Biochemist: Which surface of the target does the binder cover?

Structural biologist: The target is bacterial uS9, a protein of the small ribosomal subunit. The minibinder lies across a helical stretch with an exposed hydrophobic patch and charged residues at either end. All the structures and outcomes we discuss are model predictions, not measurements.

Biochemist: The target sequence is: MSNVTAVGRRKNATARVILSKGKGQITVNGQAIDRYFDRDVSVMIAMQPLELTETTSQFDIAARCDGGGKSGQAGALRHGIARALNAMDAESYRSALKSAGLLTRDSRMVERKKYGQPGARKRYQFSKR

The starting binder is: QEEDYYDEEDDEDYDDEELEELAEIALKLIKKLKRRYYKIISSHKNSPDYPPKARSYYIRIKRYARLYRRLKAKYEERKRKKQQQ

Modelled complex:
Amino acid sequence: MSNVTAVGRRKNATARVILSKGKGQITVNGQAIDRYFDRDVSVMIAMQPLELTETTSQFDIAARCDGGGKSGQAGALRHGIARALNAMDAESYRSALKSAGLLTRDSRMVERKKYGQPGARKRYQFSKR
Amino acid sequence: QEEDYYDEEDDEDYDDEELEELAEIALKLIKKLKRRYYKIISSHKNSPDYPPKARSYYIRIKRYARLYRRLKAKYEERKRKKQQQ
Repeated sequence: MSNVTAVGRRKNATARVILSKGKGQITVNGQAIDRYFDRDVSVMIAMQPLELTETTSQFDIAARCDGGGKSGQAGALRHGIARALNAMDAESYRSALKSAGLLTRDSRMVERKKYGQPGARKRYQFSKR
Repeated sequence: QEEDYYDEEDDEDYDDEELEELAEIALKLIKKLKRRYYKIISSHKNSPDYPPKARSYYIRIKRYARLYRRLKAKYEERKRKKQQQ
């Protein structure tokens, strides 16, 4: 029954996350997540680590978000949840979280693949559809 | 039918790269949830009741699909306008 705490950050926003065994209840600043974030994009962003690790109904999360705007707070919350999951059971969760890039602070926008290694040179130039 | 009403203005804050990234996130989640959904459905073939976990997956699939369609449509609209300039 131990709680795990973690902090997530995005730009000027901070999210303090307390993760515990439960049934999937998520609150942010005392409100249900879908009431605190009234944009469905923000809820999707915050829920992403739980969806990737298949734990949306296994844990309760109480989070406190401050700083920045709601968009930045959603990213901070995503980062904090991912770090809490990794701290709770890295063997189970780290691979999915790391491959999606959720365990690192997003200090810059992730460039699209076509700027990648030499194998991603312009010889495969694609028209956008 | 489906609940389509989140504020469309929410999507205007994202640039083209962000819209594409968010749409990709939604699509990947849809694919993962569909795999889980059909796995559960196949393991409960003889049940007279719809498994509660399957309902949860189905609801989330529909939600992310609506979001994906909205984000993709916005991205395609912006791309078309840029090509006209």

How do they fit together?

Structural biologist: Binder Leu22, Ile25, Ala26, Leu29, Tyr64 and Leu67, from the second and third helices, cover the patch formed by target Val41, Met44 and Ile45. The first helix meets target Arg39 and Asp40, while binder Arg60 and Arg36 pair with target Glu51 and Glu54.

Biochemist: With that as the working design, what do D10Q, Y14E, E17D and E18I do?

Structural biologist: Predicted binding is far weaker, with no reliable pose. Binder Asp10 had a salt bridge to target Arg39, and binder Tyr14 lay against target Val41. Removing that charge pair and putting an acid beside a hydrophobic residue could both hurt, but the four mutations can't be separated.

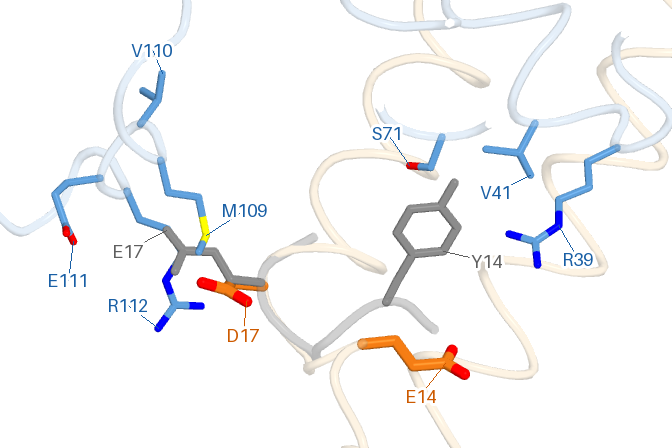
Y14E and E17D laid onto the earlier pose near target Arg39, Val41 and Arg112, with old side chains gray, new ones orange and target residues blue. Each close-up shows one of several predicted models, with close polar atoms joined by dashes; a bond that most other predictions lack is treated as absent in the text.

Biochemist: What about E17P, R36K, Y64W and Y75D?

Structural biologist: This variant scores far below the working design and cannot be placed with confidence. Binder Tyr64 rested on target Met44 and hydrogen-bonded to Glu51. Tryptophan is bulkier and lacks that hydroxyl, and the proline may also disturb the second helix.

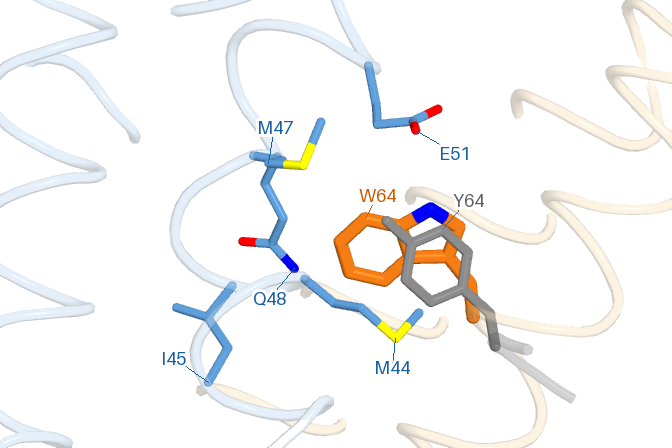
Y64W with target Met44, Gln48 and Glu51.

Biochemist: And Y14F, E21N and I25L?

Structural biologist: They are predicted to destabilize the complex. Binder Phe14 keeps target Val41 and adds Ile45, and binder Leu25 keeps target Met44 and Gln48. As the pose shifts, though, binder Leu22 trades target Val41 for Met44, and binder Tyr64 stops packing against target Glu51. No single cause stands out.

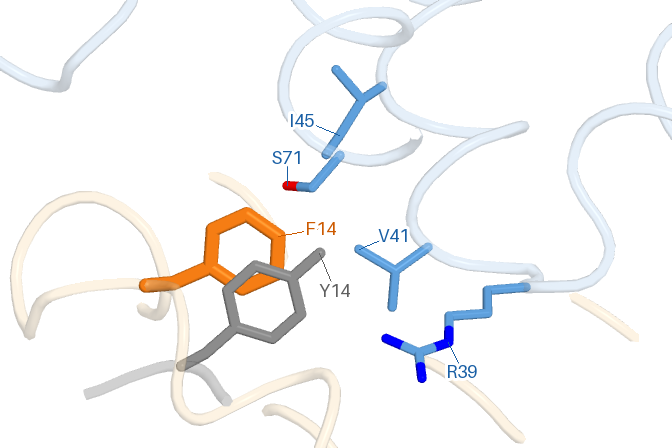
Y14F with target Val41 and Ile45.

Biochemist: How does a variant with D13T, L33K, R60E and Y64H fare?

Structural biologist: It is a far poorer predicted binder, with no dependable pose. Binder Asp13 and Arg60 formed salt bridges with target Arg39 and Glu51. Neither replacement can do that, and binder Glu60 would probably repel target Glu51. Histidine also offers target Met44 a smaller, more polar ring.

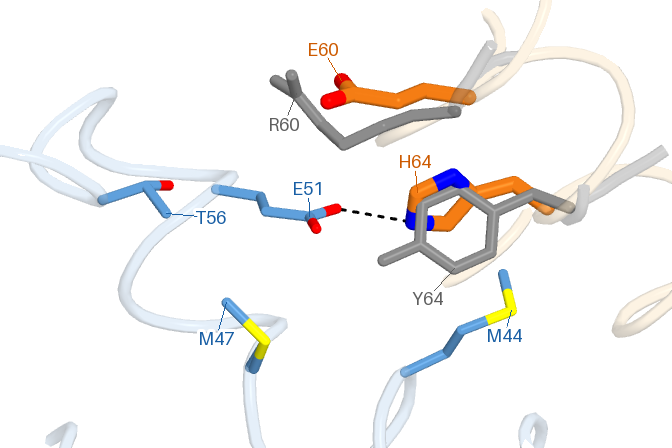
Y64H and R60E with target Met44, Glu51 and Thr56.

Biochemist: Suppose we take E17Q, L29F and R36M.

Structural biologist: That variant is predicted to bind more weakly. Binder Phe29 adds target Gln48 and Leu52 to the leucine's contacts, but binder Ala26 comes off target Met44, so the ring may wedge the helix away. Binder Met36 only grazes target Glu54, whose salt bridge passes to binder Lys32.

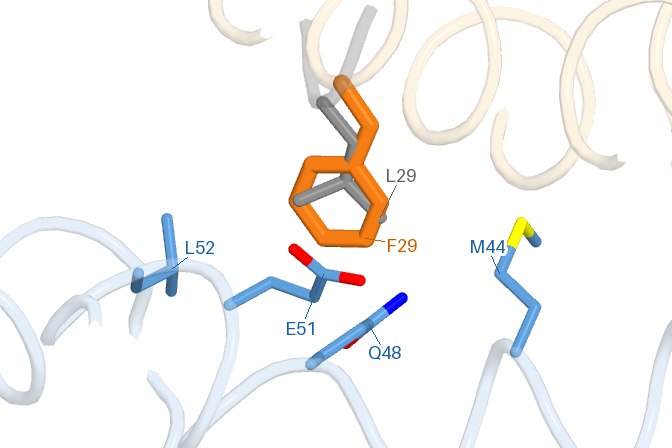
L29F with target Met44, Gln48, Glu51 and Leu52.

Biochemist: What happens with E17D, I25E and L29K?

Structural biologist: Predicted binding is much weaker, and no convincing pose emerges. Binder Ile25 and Leu29 both covered target Met44. Burying charges there would be costly, which is the likeliest explanation.

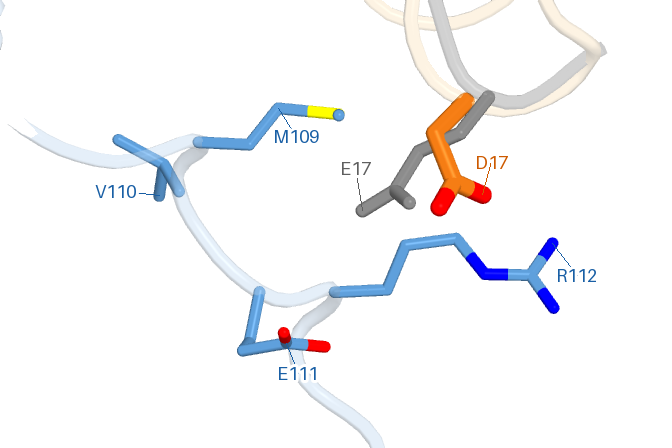
E17D laid onto the earlier pose near target Met109, Val110 and Arg112.

Biochemist: And I25L, K28H and R36N?

Structural biologist: This variant is predicted to bind more tightly and becomes the working design. Binder Leu25 retains target Met44 and Gln48, while binder His28 and Asn36 only brush target Leu52 and Glu54, respectively. In the shifted pose, binder Tyr14 gains target Ile45 and binder Leu22 gains target Met44, although binder Arg70 loses its salt bridge to target Asp40. Fuller coverage of the patch may help, but I25L also appeared in a poorer variant, so it can't take the credit alone.

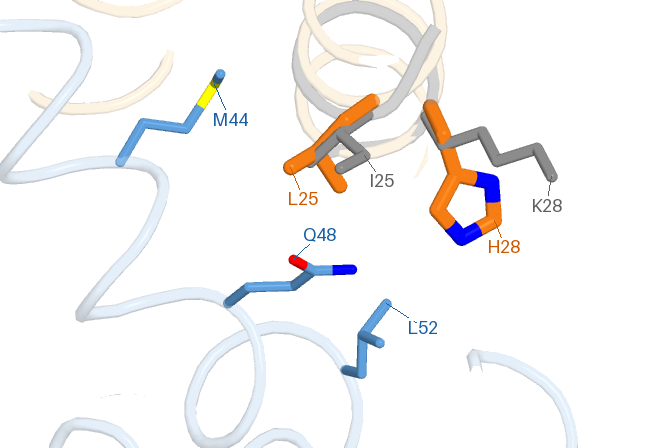
I25L and K28H with target Met44, Gln48 and Leu52, the old binder laid onto the new pose.

Biochemist: From there, what do E9I, L67W and E77L do?

Structural biologist: They are predicted to destabilize the complex severely, leaving its arrangement uncertain. Binder Leu67 nestled among target Asp40, Val41 and Met44, where tryptophan may be too large. The two glutamates had little or no contact.

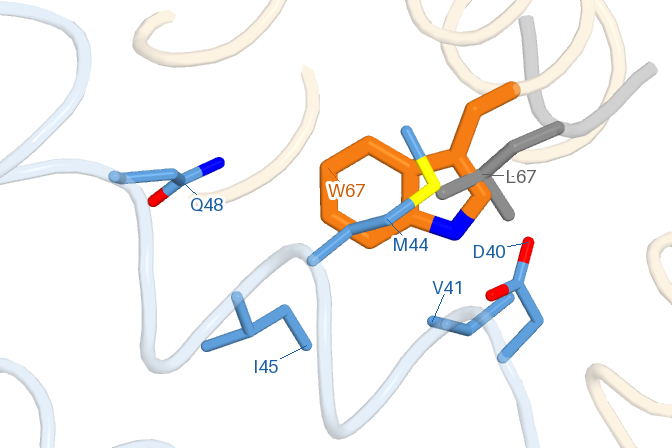
L67W with target Asp40, Val41 and Met44.

Biochemist: How about D7Y, R60G, R66H and K81V?

Structural biologist: The variant scores far below the working design. Of these binder residues only Arg60 touched the target steadily, and glycine gives up its salt bridge to target Glu51 while perhaps loosening the helix. Binder Glu18 and Arg63 also lose salt bridges, to target Arg10 and Asp40.

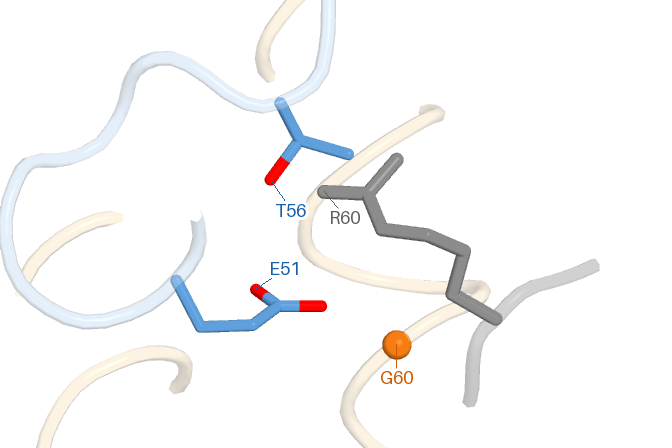
R60G with target Glu51 and Thr56.

Biochemist: What does L33F do alone?

Structural biologist: Predicted binding is far weaker. The leucine just skimmed target Glu51, whereas the ring presses against it. Binder Arg60 stops packing on that glutamate, and binder Asp13 loses its salt bridge to target Arg39. The added bulk seems to displace more useful contacts.

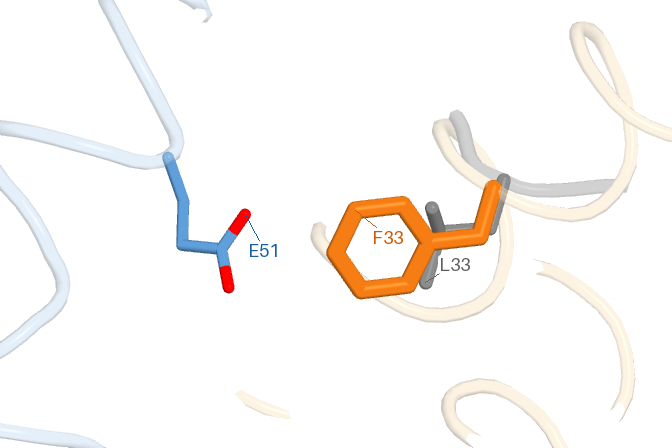
L33F with target Glu51, the old binder laid onto the new pose.

Biochemist: And K81A?

Structural biologist: Predicted binding is about the same, so the working design stays. The pose shifts, but neither side chain holds a steady contact with the target.

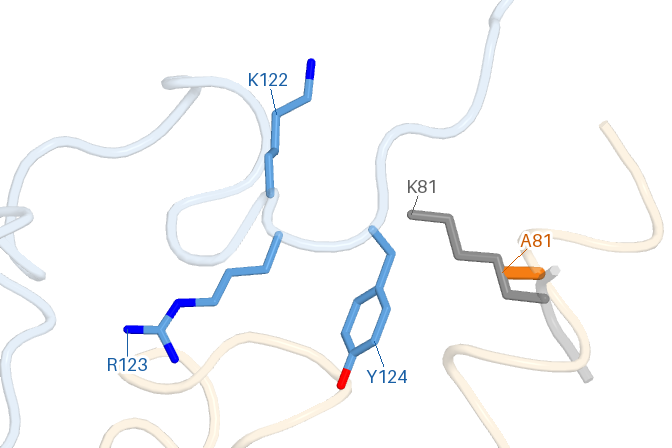
K81A with target Lys122, Arg123 and Tyr124.

Biochemist: What about Q84L?

Structural biologist: It scores about level with the working design and isn't kept. Like the glutamine, the leucine finds no lasting partner on the target.

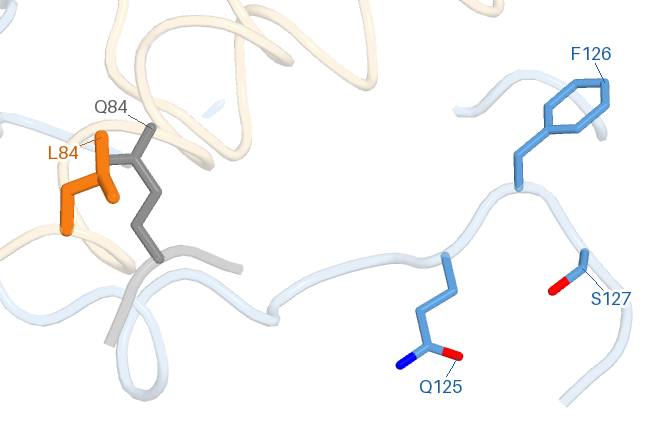
Q84L with target Gln125, Phe126 and Ser127.

Biochemist: What comes of D7Q, K31E, R63F and L67I?

Structural biologist: That is a better predicted binder, and it becomes the working design. Binder Arg63 had salt bridges to target Asp34 and Asp40. Phenylalanine gives those up and lies against target Asp40 and Val43, while binder Arg70 regains its bridge to target Asp40. Binder Ile67 keeps the leucine's partners, and binder Gln7 and Glu31 make no steady contact. The ring may suit that partly hydrophobic edge, but no variant isolates it.

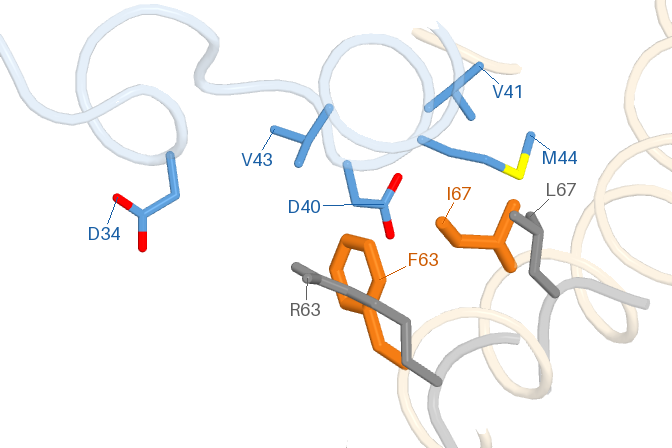
L67I and R63F with target Asp40, Val41, Val43 and Met44.

Biochemist: And N36Q on that design?

Structural biologist: Predicted binding is essentially unchanged, so Asn36 stays in the binder. By now it hydrogen-bonds to target Glu54. The longer glutamine does too, and adds packing to no evident benefit.

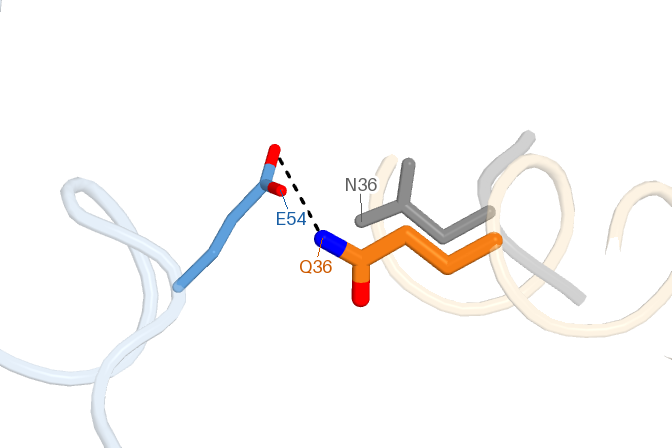
N36Q with target Glu54.

Biochemist: What does D10L do?

Structural biologist: It is predicted to stabilize the complex and is carried forward. The aspartate's salt bridge to target Arg39 goes, but leucine packs against both Arg39 and Asp38. Binder Gln7 now hydrogen-bonds to the backbone of target Asp38 and Asp40. Removing an acid near those aspartates may let the first helix settle closer.

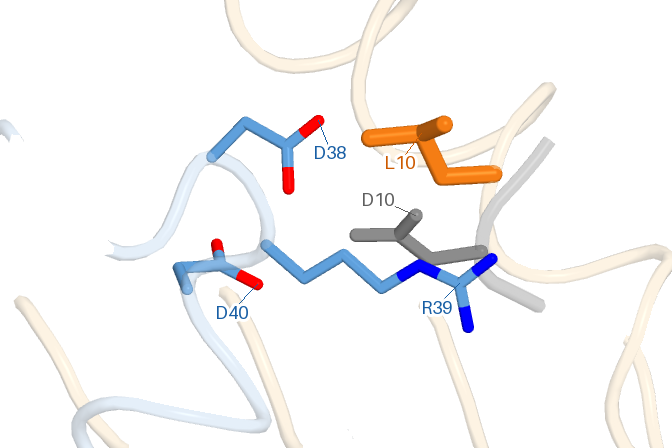
D10L with target Asp38, Arg39 and Asp40.

Biochemist: And Q7E?

Structural biologist: This variant scores below the working design and is dropped. Binder Glu7 loses both backbone hydrogen bonds, and binder Leu10 comes away from target Asp38 and Arg39. Glutamate lacks the amide's hydrogen-bond donor and is probably repelled by the nearby aspartates.

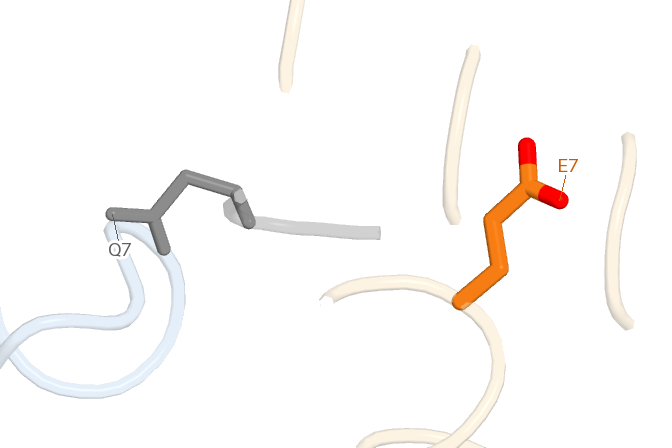
Q7E, with the old binder laid onto the new pose and no target residue close enough to draw.

Biochemist: Which design is best overall?

Structural biologist: The one carrying D7Q, D10L, I25L, K28H, K31E, R36N, R63F and L67I. It is predicted to bind far more tightly than the start, with a confidently modelled interface.

Its sequence is: QEEDYYQEELDEDYDDEELEELAELALHLIEKLKRNYYKIISSHKNSPDYPPKARSYYIRIKFYARIYRRLKAKYEERKRKKQQQ

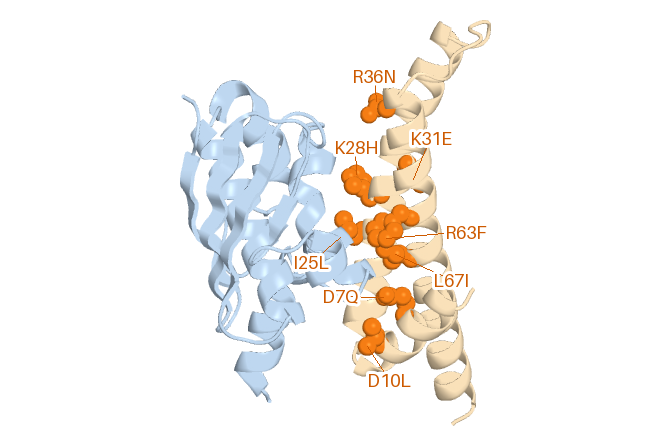
The whole final complex, with the target pale blue, the binder pale orange and side chains that differ from the start as orange spheres.

Biochemist: So what does this target want from a binder?

Structural biologist: The predictions favor medium-sized aliphatic side chains at binder positions 22, 25, 29 and 67, covering target Val41, Met44 and Ile45, with aromatic rings at 14, 63 and 64. Binder Arg60 and Tyr64 hold target Glu51. Along target Asp38 to Asp40, an amide at binder position 7 works with leucine at 10, flanked by the salt bridges of binder Asp13 and Arg70. At the rim, binder Glu17 and Glu21 pair with target Arg112, and binder Lys32 with target Glu54.

The predictions disfavor an acid at binder position 7 and a phenylalanine at 33. Less certainly, since those mutations came in groups, they argue against charges on the hydrophobic patch, larger rings at 29, 64 or 67, and giving up the arginine at 60.